# Side-chain swaps in an antibody Fv against an S4 domain protein

The target is an RNA-binding S4 domain-containing protein, possibly one domain of it.

Target sequence: MPETKKIKINTEYIKLDQLLKFAGLTMTGGEAKTAVASGSVMVNGAPCLLRGKKIRAGDTVSYNGVVIEVISQ

Starting Fv: VH: EVQLVESGGGLVQPGGSLRLSCAASGFTLSDYYIDWVRQAPGKGLEWVADVFGNPIFRIYNQRFKGRFTLSVDRSKNTLYLQMNSLRAEDTAVYYCARENDFHGSLDYWGQGTLVTVSS VL: DIQMTQSPSSLSASVGDRVTITCKASQDIDDEVAWYQQKPGKAPKLLIYSASNLHTGVPSRFSGSGSGTDFTLTISSLQPEDFATYYCQQYYLLPETFGQGTKVEIK

This is the structural model for those sequences.
């Protein structure tokens, strides 16, 4: 079973690379860029190559066996 | 004291090869994406490639069709751009630049090294 | 690839003028735009990141705005050291691409 985290955001959105770092899936922005550029990150079930993709409450992001469910505060 | 210094430019004949160096000081090079950006004389800026060194991951502009290869020497805090099968249109000043870890823009640039490809 | 189109290609201005340079992306790139200043014989220098954020040490007369496809760099009161070429850059999607540049010349 993949690990699932619920991540609360208090803004309208968070950018994908920032979300990966904020959620602790990467330690740095460079690691987040690598994850996205390599095609390893899924947004709502589809690969996403856009490091600046706006992620909103209700979106699901997965990387490295972890599923993030983004929720509103 | 973040500094980047390019070297290895010079005159080379078409079809030749050249290896450029980008030596970093004041920071650990492998902790950042480092970009190569070139500028033909009198022209604008063109992104060539970037590399992250920890772990190594390379991204190339497909325009260069595998002619350019990046490598990182962590012990020398230096990265290299190997350029093969050079053409006249590769004549340019080549810059290395550091991507800011937060926003990704190029916050520190070297002074560039000139590559001239001519008979 | 995302094309970045700058306008104008060049302009002439006097010290004290308000200067506006625009950059248009071929697709929506949110706010993932940087602006650089380059003087002859020198490397580019970062001015603005994320469309509107002033890089550390850049004078407050520089500002950026826009989101989506249309972006603007403004110099509120042009100074002698501001005569240079300015480039926008998108870093939203690889490969990163630059505008063709805008040369700001003394009138």
């Amino acid at each position: 079973m993949p690990e699932t985290k619920k991540i609360k955001i208090n803004t309208e959105y968070i950018k994908l690379d920032q979300l990966l770092k904020f959620a602790g899936l990467t330690m740095t922005g460079g690691e987040a860029k690598t994850a996205v550029a390599s095609g390893s990150v899924m947004v709502n079930g589809a690969p996403c190559l856009l490091r600046g993709k706006k992620i909103r409450a209700g979106d699901t992001v997965s990387y490295n066996g972890v599923v993030i469910e983004v929720i509103s505060q | 004291e973040v500094q980047l210094v390019e070297s290895g430019g010079g005159l080379v004949q078409p079809g030749g090869s050249l290896r450029l160096s980008c030596a970093a000081s004041g920071f650990t090079l492998s902790d950042y994406y480092i970009d190569w950006v070139r500028q033909a004389p009198g022209k604008g800026l063109e992104w060539v490639a970037d590399v992250f060194g920890n772990p190594i991951f390379r991204i190339y502009n497909q325009r260069f069709k595998g002619r350019f290869t990046l490598s990182v020497d962590r012990s020398k805090n230096t990265l290299y751009l190997q350029m093969n099968s050079l053409r006249a249109e590769d004549t340019a000043v080549y810059y290395c630049a550091r991507e800011n870890d937060f926003h990704g823009s190029l916050d520190y640039w070297g002074q560039g090294t000139l590559v001239t490809v001519s008979s | 690839d995302i094309q970045m189109t700058q306008s104008p290609s060049s302009l002439s201005a006097s010290v004290g003028d308000r200067v506006t340079i625009t950059c248009k992306a071929s697709q929506d790139i949110d706010d993932e735009v940087a602006w650089y200043q380059q003087k002859p014989g020198k490397a580019p220098k970062l001015l603005i990141y994320s469309a509107s954020n002033l890089h550390t040490g850049v004078p407050s007369r520089f500002s950026g705005s826009g989101s989506g496809t249309d972006f603007t760099l403004t110099i509120s009161s042009l100074q002698p050291e501001d005569f240079a070429t300015y480039y926008c850059q998108q870093y939203y999607l690889l490969p990163e691409t630059f505008g063709q540049g805008t040369k700001v010349e003394i009138k």

The target's site spans helical residues, including Gln18 and a stretch from Gly29 to Ser38, and loop residues, including Lys15 and Leu50 through Lys54. Initially, VH aromatics cover the Gly30–Ser38 stretch, while acidic side chains from VH and VL pair with target Lys15, Lys33 and Arg51.

All structures and binding effects here come from computation, not measurement. Numbering is sequential along each chain. Each candidate is built on and compared with the template, the best design so far, which changes only when a candidate beats it.

## VL D30Y

If the binder takes on D30Y, its engagement with the target will likely be impaired. VL Asp30 in CDR-L1 rests against target Lys54. Tyrosine removes a charge suited to that lysine and adds bulk, but the candidate cannot be placed reliably, so the cause is uncertain.

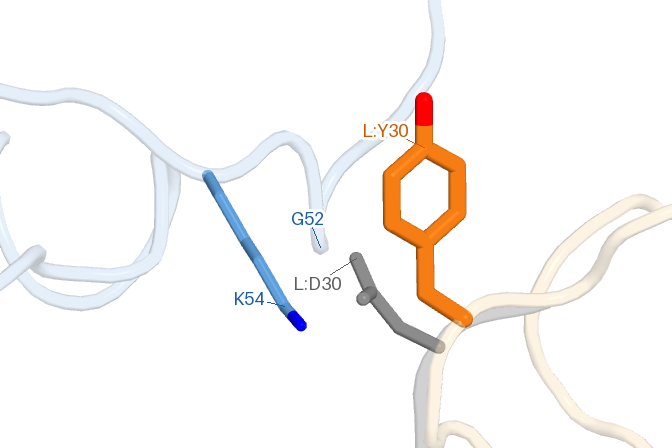
VL D30Y beside target Gly52 and Lys54, with the old side chain gray, the new one orange and target residues blue. Only one of the repeated predictions is pictured each time, with dashes for its possible hydrogen bonds; the text counts only contacts that most of the models share.

## VH D101N / VL D31W

The D101N/D31W change seems to hurt predicted binding badly. In the template, VH Asp101 in CDR-H3 hydrogen-bonds to the backbone of target Gly29 and Gly30, and VL Asp31 forms a salt bridge with target Lys15. Both carboxylates go, no dependable binding geometry emerges, and blame cannot be divided.

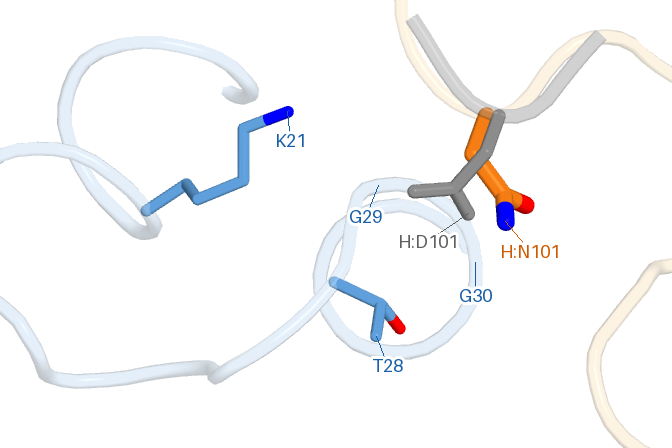
VH D101N, overlaid on the earlier design's pose, with target Lys21, Thr28, Gly29 and Gly30.

## VH D31N / VL E96W

Note on D31N/E96W: predicted binding goes up. VH position 31 makes no lasting contact either way. In CDR-L3, VL Glu96 gives up its salt bridge to target Lys33, which tryptophan only grazes. These contacts do not explain the gain. Both swaps enter the template.

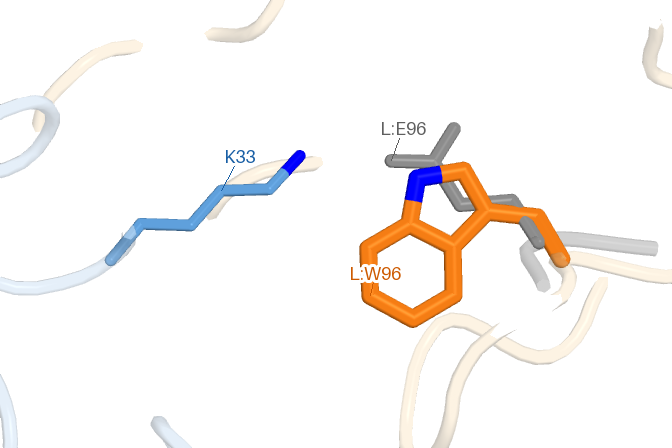
VL E96W beside target Lys33.

## VL L94Y

The computed effect of L94Y, judged against the template, is an improvement. VL Leu94 merely brushes target Ala37, whereas tyrosine lies against target Lys33 and hydrogen-bonds to it. A ring with a hydroxyl plausibly suits both the lysine's hydrocarbon stem and its polar groups. The swap is kept.

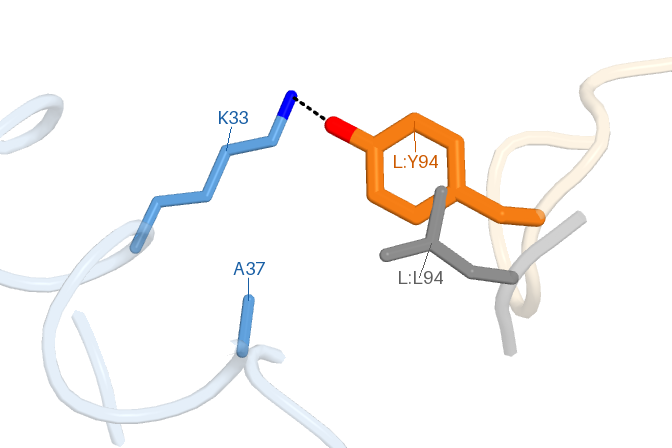
VL L94Y with target Lys33 and Ala37.

## VH Y33V

Y33V brings a large loss in predicted affinity. VH Tyr33 in CDR-H1 covers target Gly30 and Lys33 and hydrogen-bonds to Thr34. Valine, shorter and without a hydroxyl, reaches only Gly30. New contacts from VH Phe52 to target Thr34 and VH Glu99 to target Lys33 apparently cannot compensate.

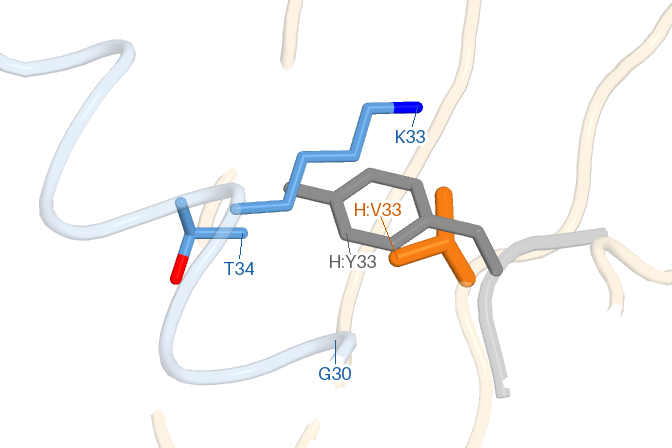
VH Y33V with target Gly30, Lys33 and Thr34.

## VL D30Q/L93P

With D30Q/L93P, engagement will likely be greatly enhanced. VL Gln30 trades aspartate's salt bridge with target Lys54 for hydrogen bonds to the Gly52 and Lys54 backbone, and nestles against Lys53 and Lys54. VL Pro93 largely gives up leucine's contact with target Leu50, while VL Tyr92 gains target Gly52 and Lys53.

The VH Asp101 salt bridge to target Lys21 and a VL Tyr91 backbone bond to target Arg51 disappear. Glutamine's longer reach and proline's rigidity may both help the fit, but neither is tested alone. Both join the template.

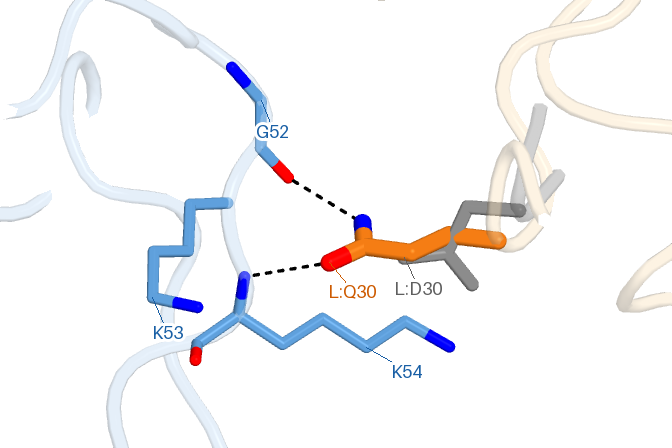
VL D30Q with target Gly52, Lys53 and Lys54.

## VH D101S / VL Y94N

The D101S/Y94N change seems to weaken modelled binding sharply. VH Ser101 loses the backbone hydrogen bonds to target Gly29 and Gly30, and VL Asn94 lets go of target Lys33. Both replacements may be too short. VL Gln30 and Tyr92 also slip off target Lys53.

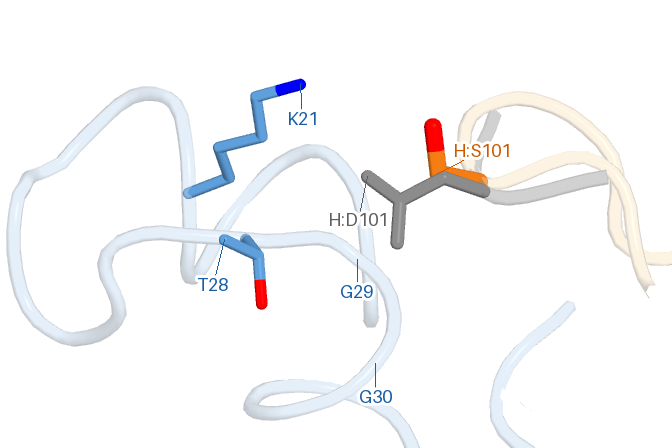
VH D101S with target Lys21, Thr28, Gly29 and Gly30.

## VH F52N

Note on F52N: predicted binding goes down. VH Phe52 in CDR-H2 lies over target Gly30 and Glu31, while asparagine only skims Gly30 and Thr34. Glycine leaves the helix backbone exposed, which probably favors a broad, flat ring. VL Tyr94 also loses its packing against target Lys33.

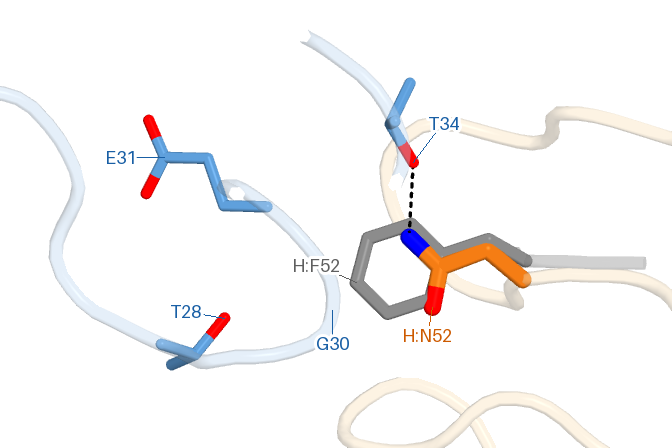
VH F52N with target Thr28, Gly30, Glu31 and Thr34.

## VL Y94L/W96E

The effect of Y94L/W96E on computed binding is a reduction. Both positions revert to their starting residues. VL Leu94 loses tyrosine's hold on target Lys33, and VL Glu96 does not recover its original salt bridge. Target Arg51 exchanges its bonds with VH His103 and VL Glu32 for a salt bridge with VH Glu99.

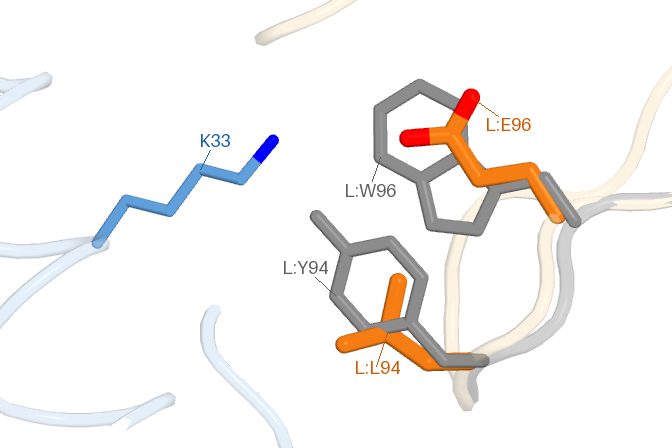
VL Y94L/W96E beside target Lys33.

## VH F52H / VL Y94Q

For F52H/Y94Q, predicted affinity falls. The smaller, more polar ring of VH His52 keeps target Gly30 but loses Glu31. VL Gln94 makes no lasting contact, suggesting that polarity alone cannot replace tyrosine. Target Arg51 switches partners as in the previous candidate.

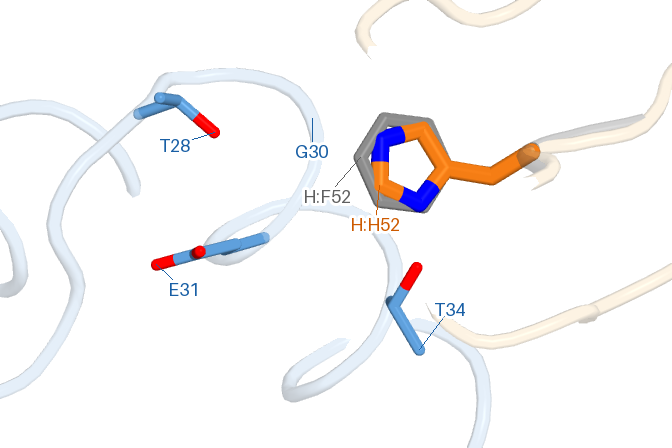
VH F52H with target Thr28, Gly30, Glu31 and Thr34.

## VH F102L / VL Y92L

If the binder takes on F102L/Y92L, engagement will likely be impaired. VH Phe102 in CDR-H3 leans on target Gln18, which leucine scarcely reaches. VL Leu92 keeps target Leu50 and Gly52 but loses Lys53. Reduced aromatic surface may outweigh the new packing of VL Glu32 against target Lys15.

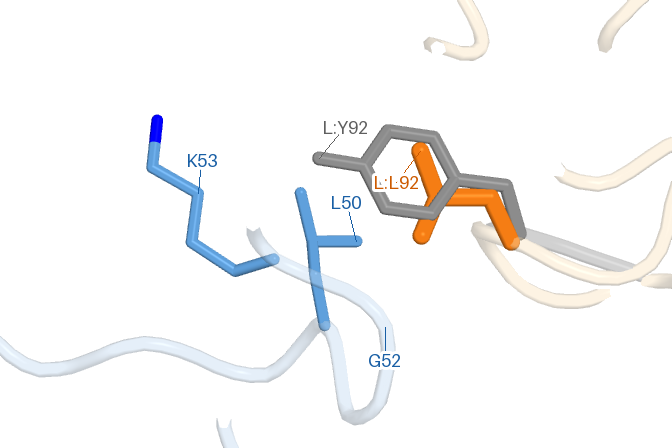
VL Y92L with target Leu50, Gly52 and Lys53.

## VH F57K/D101G

The F57K/D101G change seems to hurt predicted binding severely. VH Phe57 in CDR-H2 normally covers target Thr34, Ala37 and Ser38. Lysine brings positive charge toward an already basic site, and glycine deletes the VH Asp101 carboxylate. Either could matter, but the modelled placement is too uncertain to interpret.

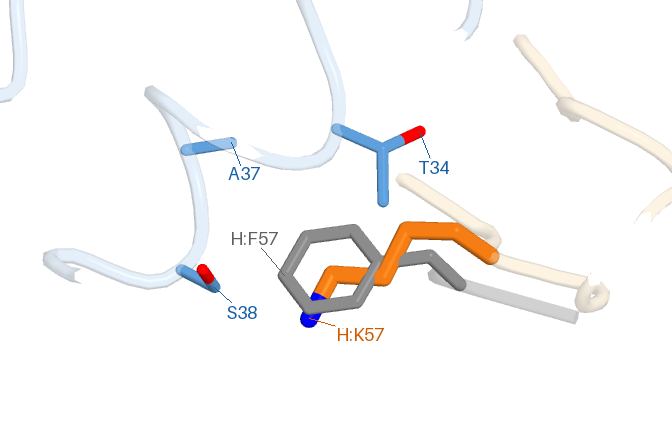
VH F57K with target Thr34, Ala37 and Ser38.

## VH Y33W / VL Q30W

Note on Y33W/Q30W: predicted binding drops steeply. VH Trp33 keeps tyrosine's contacts and adds a hydrogen bond to the target Gly30 backbone. VL Trp30 retains only packing against target Lys54, losing glutamine's backbone bonds. VL Tyr92 and Tyr94 also lose packing against target Lys53 and Lys33, respectively. Given D30Y, bulk at VL position 30 is suspect, though neither swap is isolated.

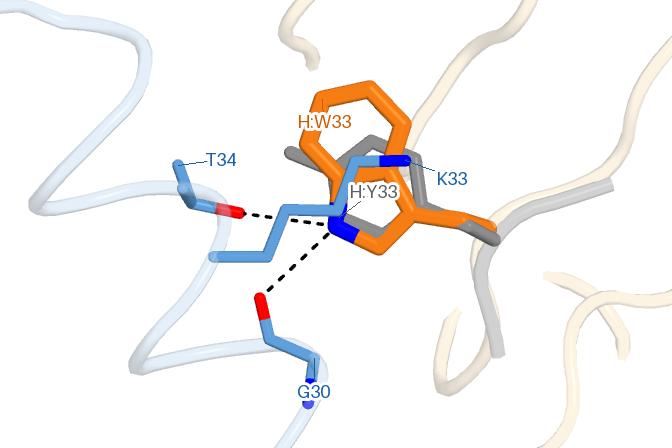
VH Y33W with target Gly30, Lys33 and Thr34.

## VH D101T / VL Y92F

The computed effect of D101T/Y92F is a large reduction in binding. VH Thr101 abandons target Gly29 and Gly30, and VL Phe92, lacking the hydroxyl, loses target Lys53. The Fv shifts, separating VH Phe52 from target Glu31 and VH Phe102 from target Gln18. Asp101 may therefore help position the Fv.

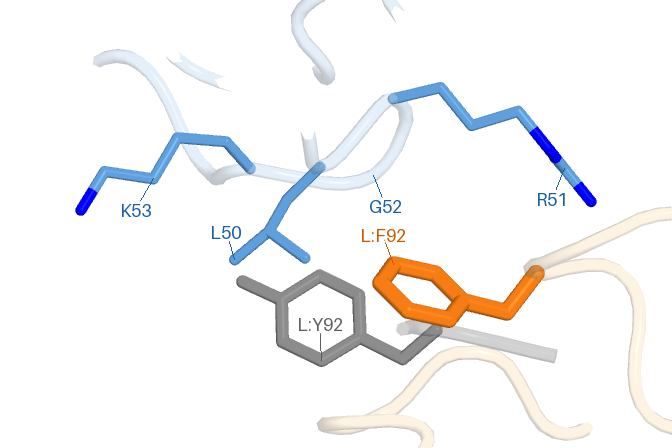
VL Y92F with target Leu50, Arg51, Gly52 and Lys53.

## VH F102Y / VL D31E

F102Y/D31E gives a loss in predicted affinity. VH Tyr102 replaces packing against target Gln18 with a hydrogen bond from its own backbone. The longer VL Glu31 pairs with target Lys54 instead of Lys15, perhaps disturbing VL Gln30, which loses its Lys54 backbone bond and Lys53 contact. Target Arg51 leaves VH His103 for VH Glu99.

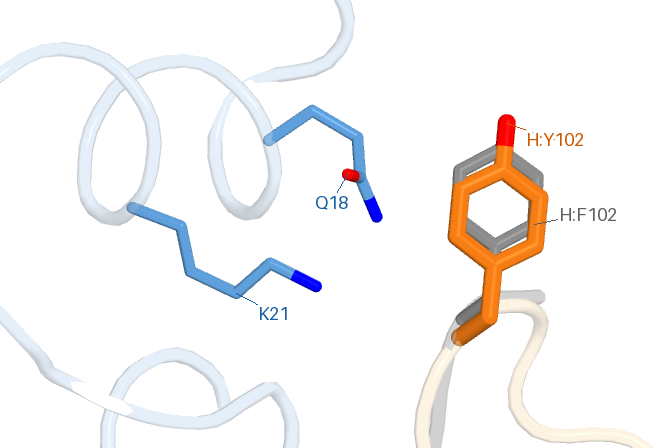
VH F102Y with target Gln18 and Lys21.

## VH Y33V/R58K

With Y33V/R58K, engagement will likely be weaker. VH Val33 now touches only target Lys33, again missing the Thr34 hydrogen bond. VH position 58 has no lasting target contact before or after. VH Asp101 gains a salt bridge to target Lys21 and VL Trp96 settles against target Lys33, apparently without covering the loss.

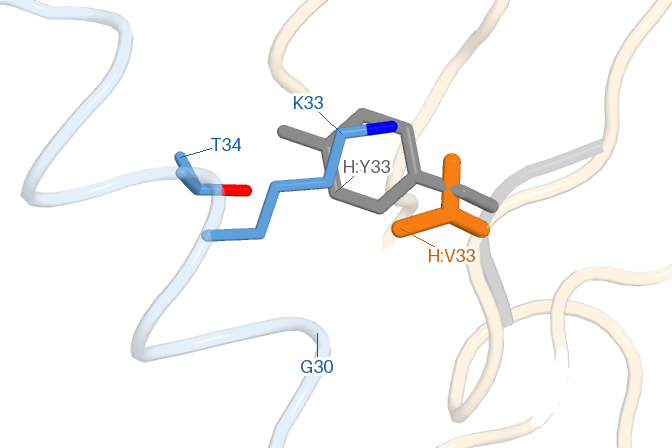
VH Y33V with target Gly30, Lys33 and Thr34.

## VH F52P

The F52P change seems to cut predicted binding heavily. VH Pro52 leaves target Gly30 and Glu31 and just grazes Thr34, which VH Ile56 now contacts. Beyond removing the aromatic face, proline may distort CDR-H2.

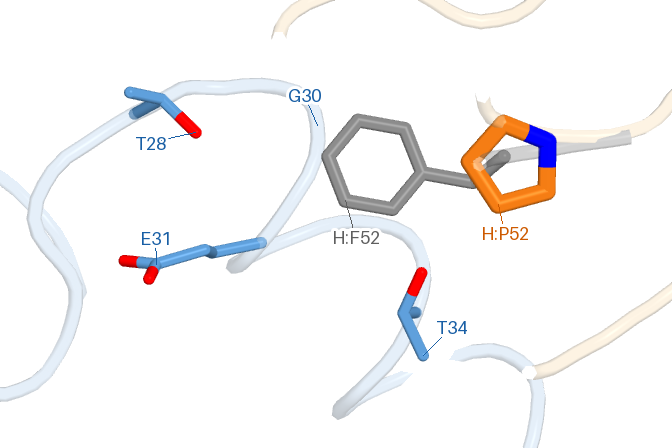
VH F52P with target Thr28, Gly30, Glu31 and Thr34.

## The final template

The best design carries VH D31N and VL D30Q/L93P/L94Y/E96W. It is predicted to bind far better than the start, with a confidently modelled interface.

Final Fv: VH: EVQLVESGGGLVQPGGSLRLSCAASGFTLSNYYIDWVRQAPGKGLEWVADVFGNPIFRIYNQRFKGRFTLSVDRSKNTLYLQMNSLRAEDTAVYYCARENDFHGSLDYWGQGTLVTVSS VL: DIQMTQSPSSLSASVGDRVTITCKASQDIQDEVAWYQQKPGKAPKLLIYSASNLHTGVPSRFSGSGSGTDFTLTISSLQPEDFATYYCQQYYPYPWTFGQGTKVEIK

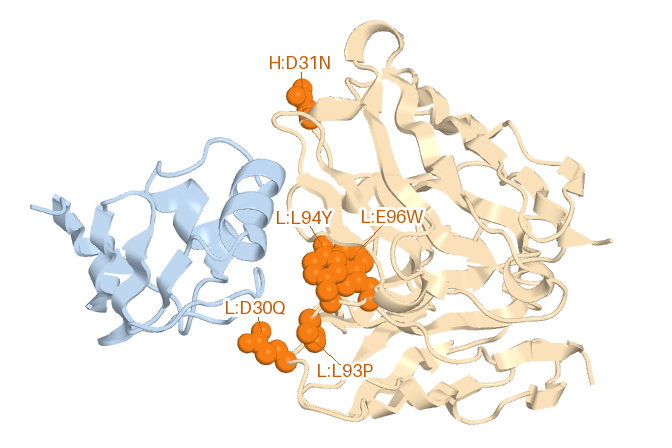
The final complex, with the target pale blue, the binder pale orange and side chains that differ from the start as orange spheres.

## What the predictions favor

Along the target's Gly30–Ser38 stretch, the predictions favor aromatics: tyrosine at VH 33 and phenylalanine at VH 52, with VH Phe57 alongside. Target Lys33 is held by VH Asp50 and Glu99 and by VL Tyr94, the only single swap with a predicted gain. VH 101 appears to need aspartate against the target's Gly29–Gly30 backbone. Every candidate replacing it fares far worse, although each carries a second swap.

At the target's Leu50–Lys54 loop, the favored combination is a backbone-bonding glutamine at VL 30 with VL Tyr92 and Pro93. VL Asp31 and Glu32 supply negative charge for target Lys15, VL Glu32 and the VH His103 backbone hold target Arg51, and VH Phe102 covers target Gln18.

The predictions argue against shrinking the interface aromatics, placing a bulky ring at VL 30, or removing the VH Asp101 carboxylate. Yet this basic site does not demand acid everywhere: both paired swaps that improve predicted binding give up a salt bridge.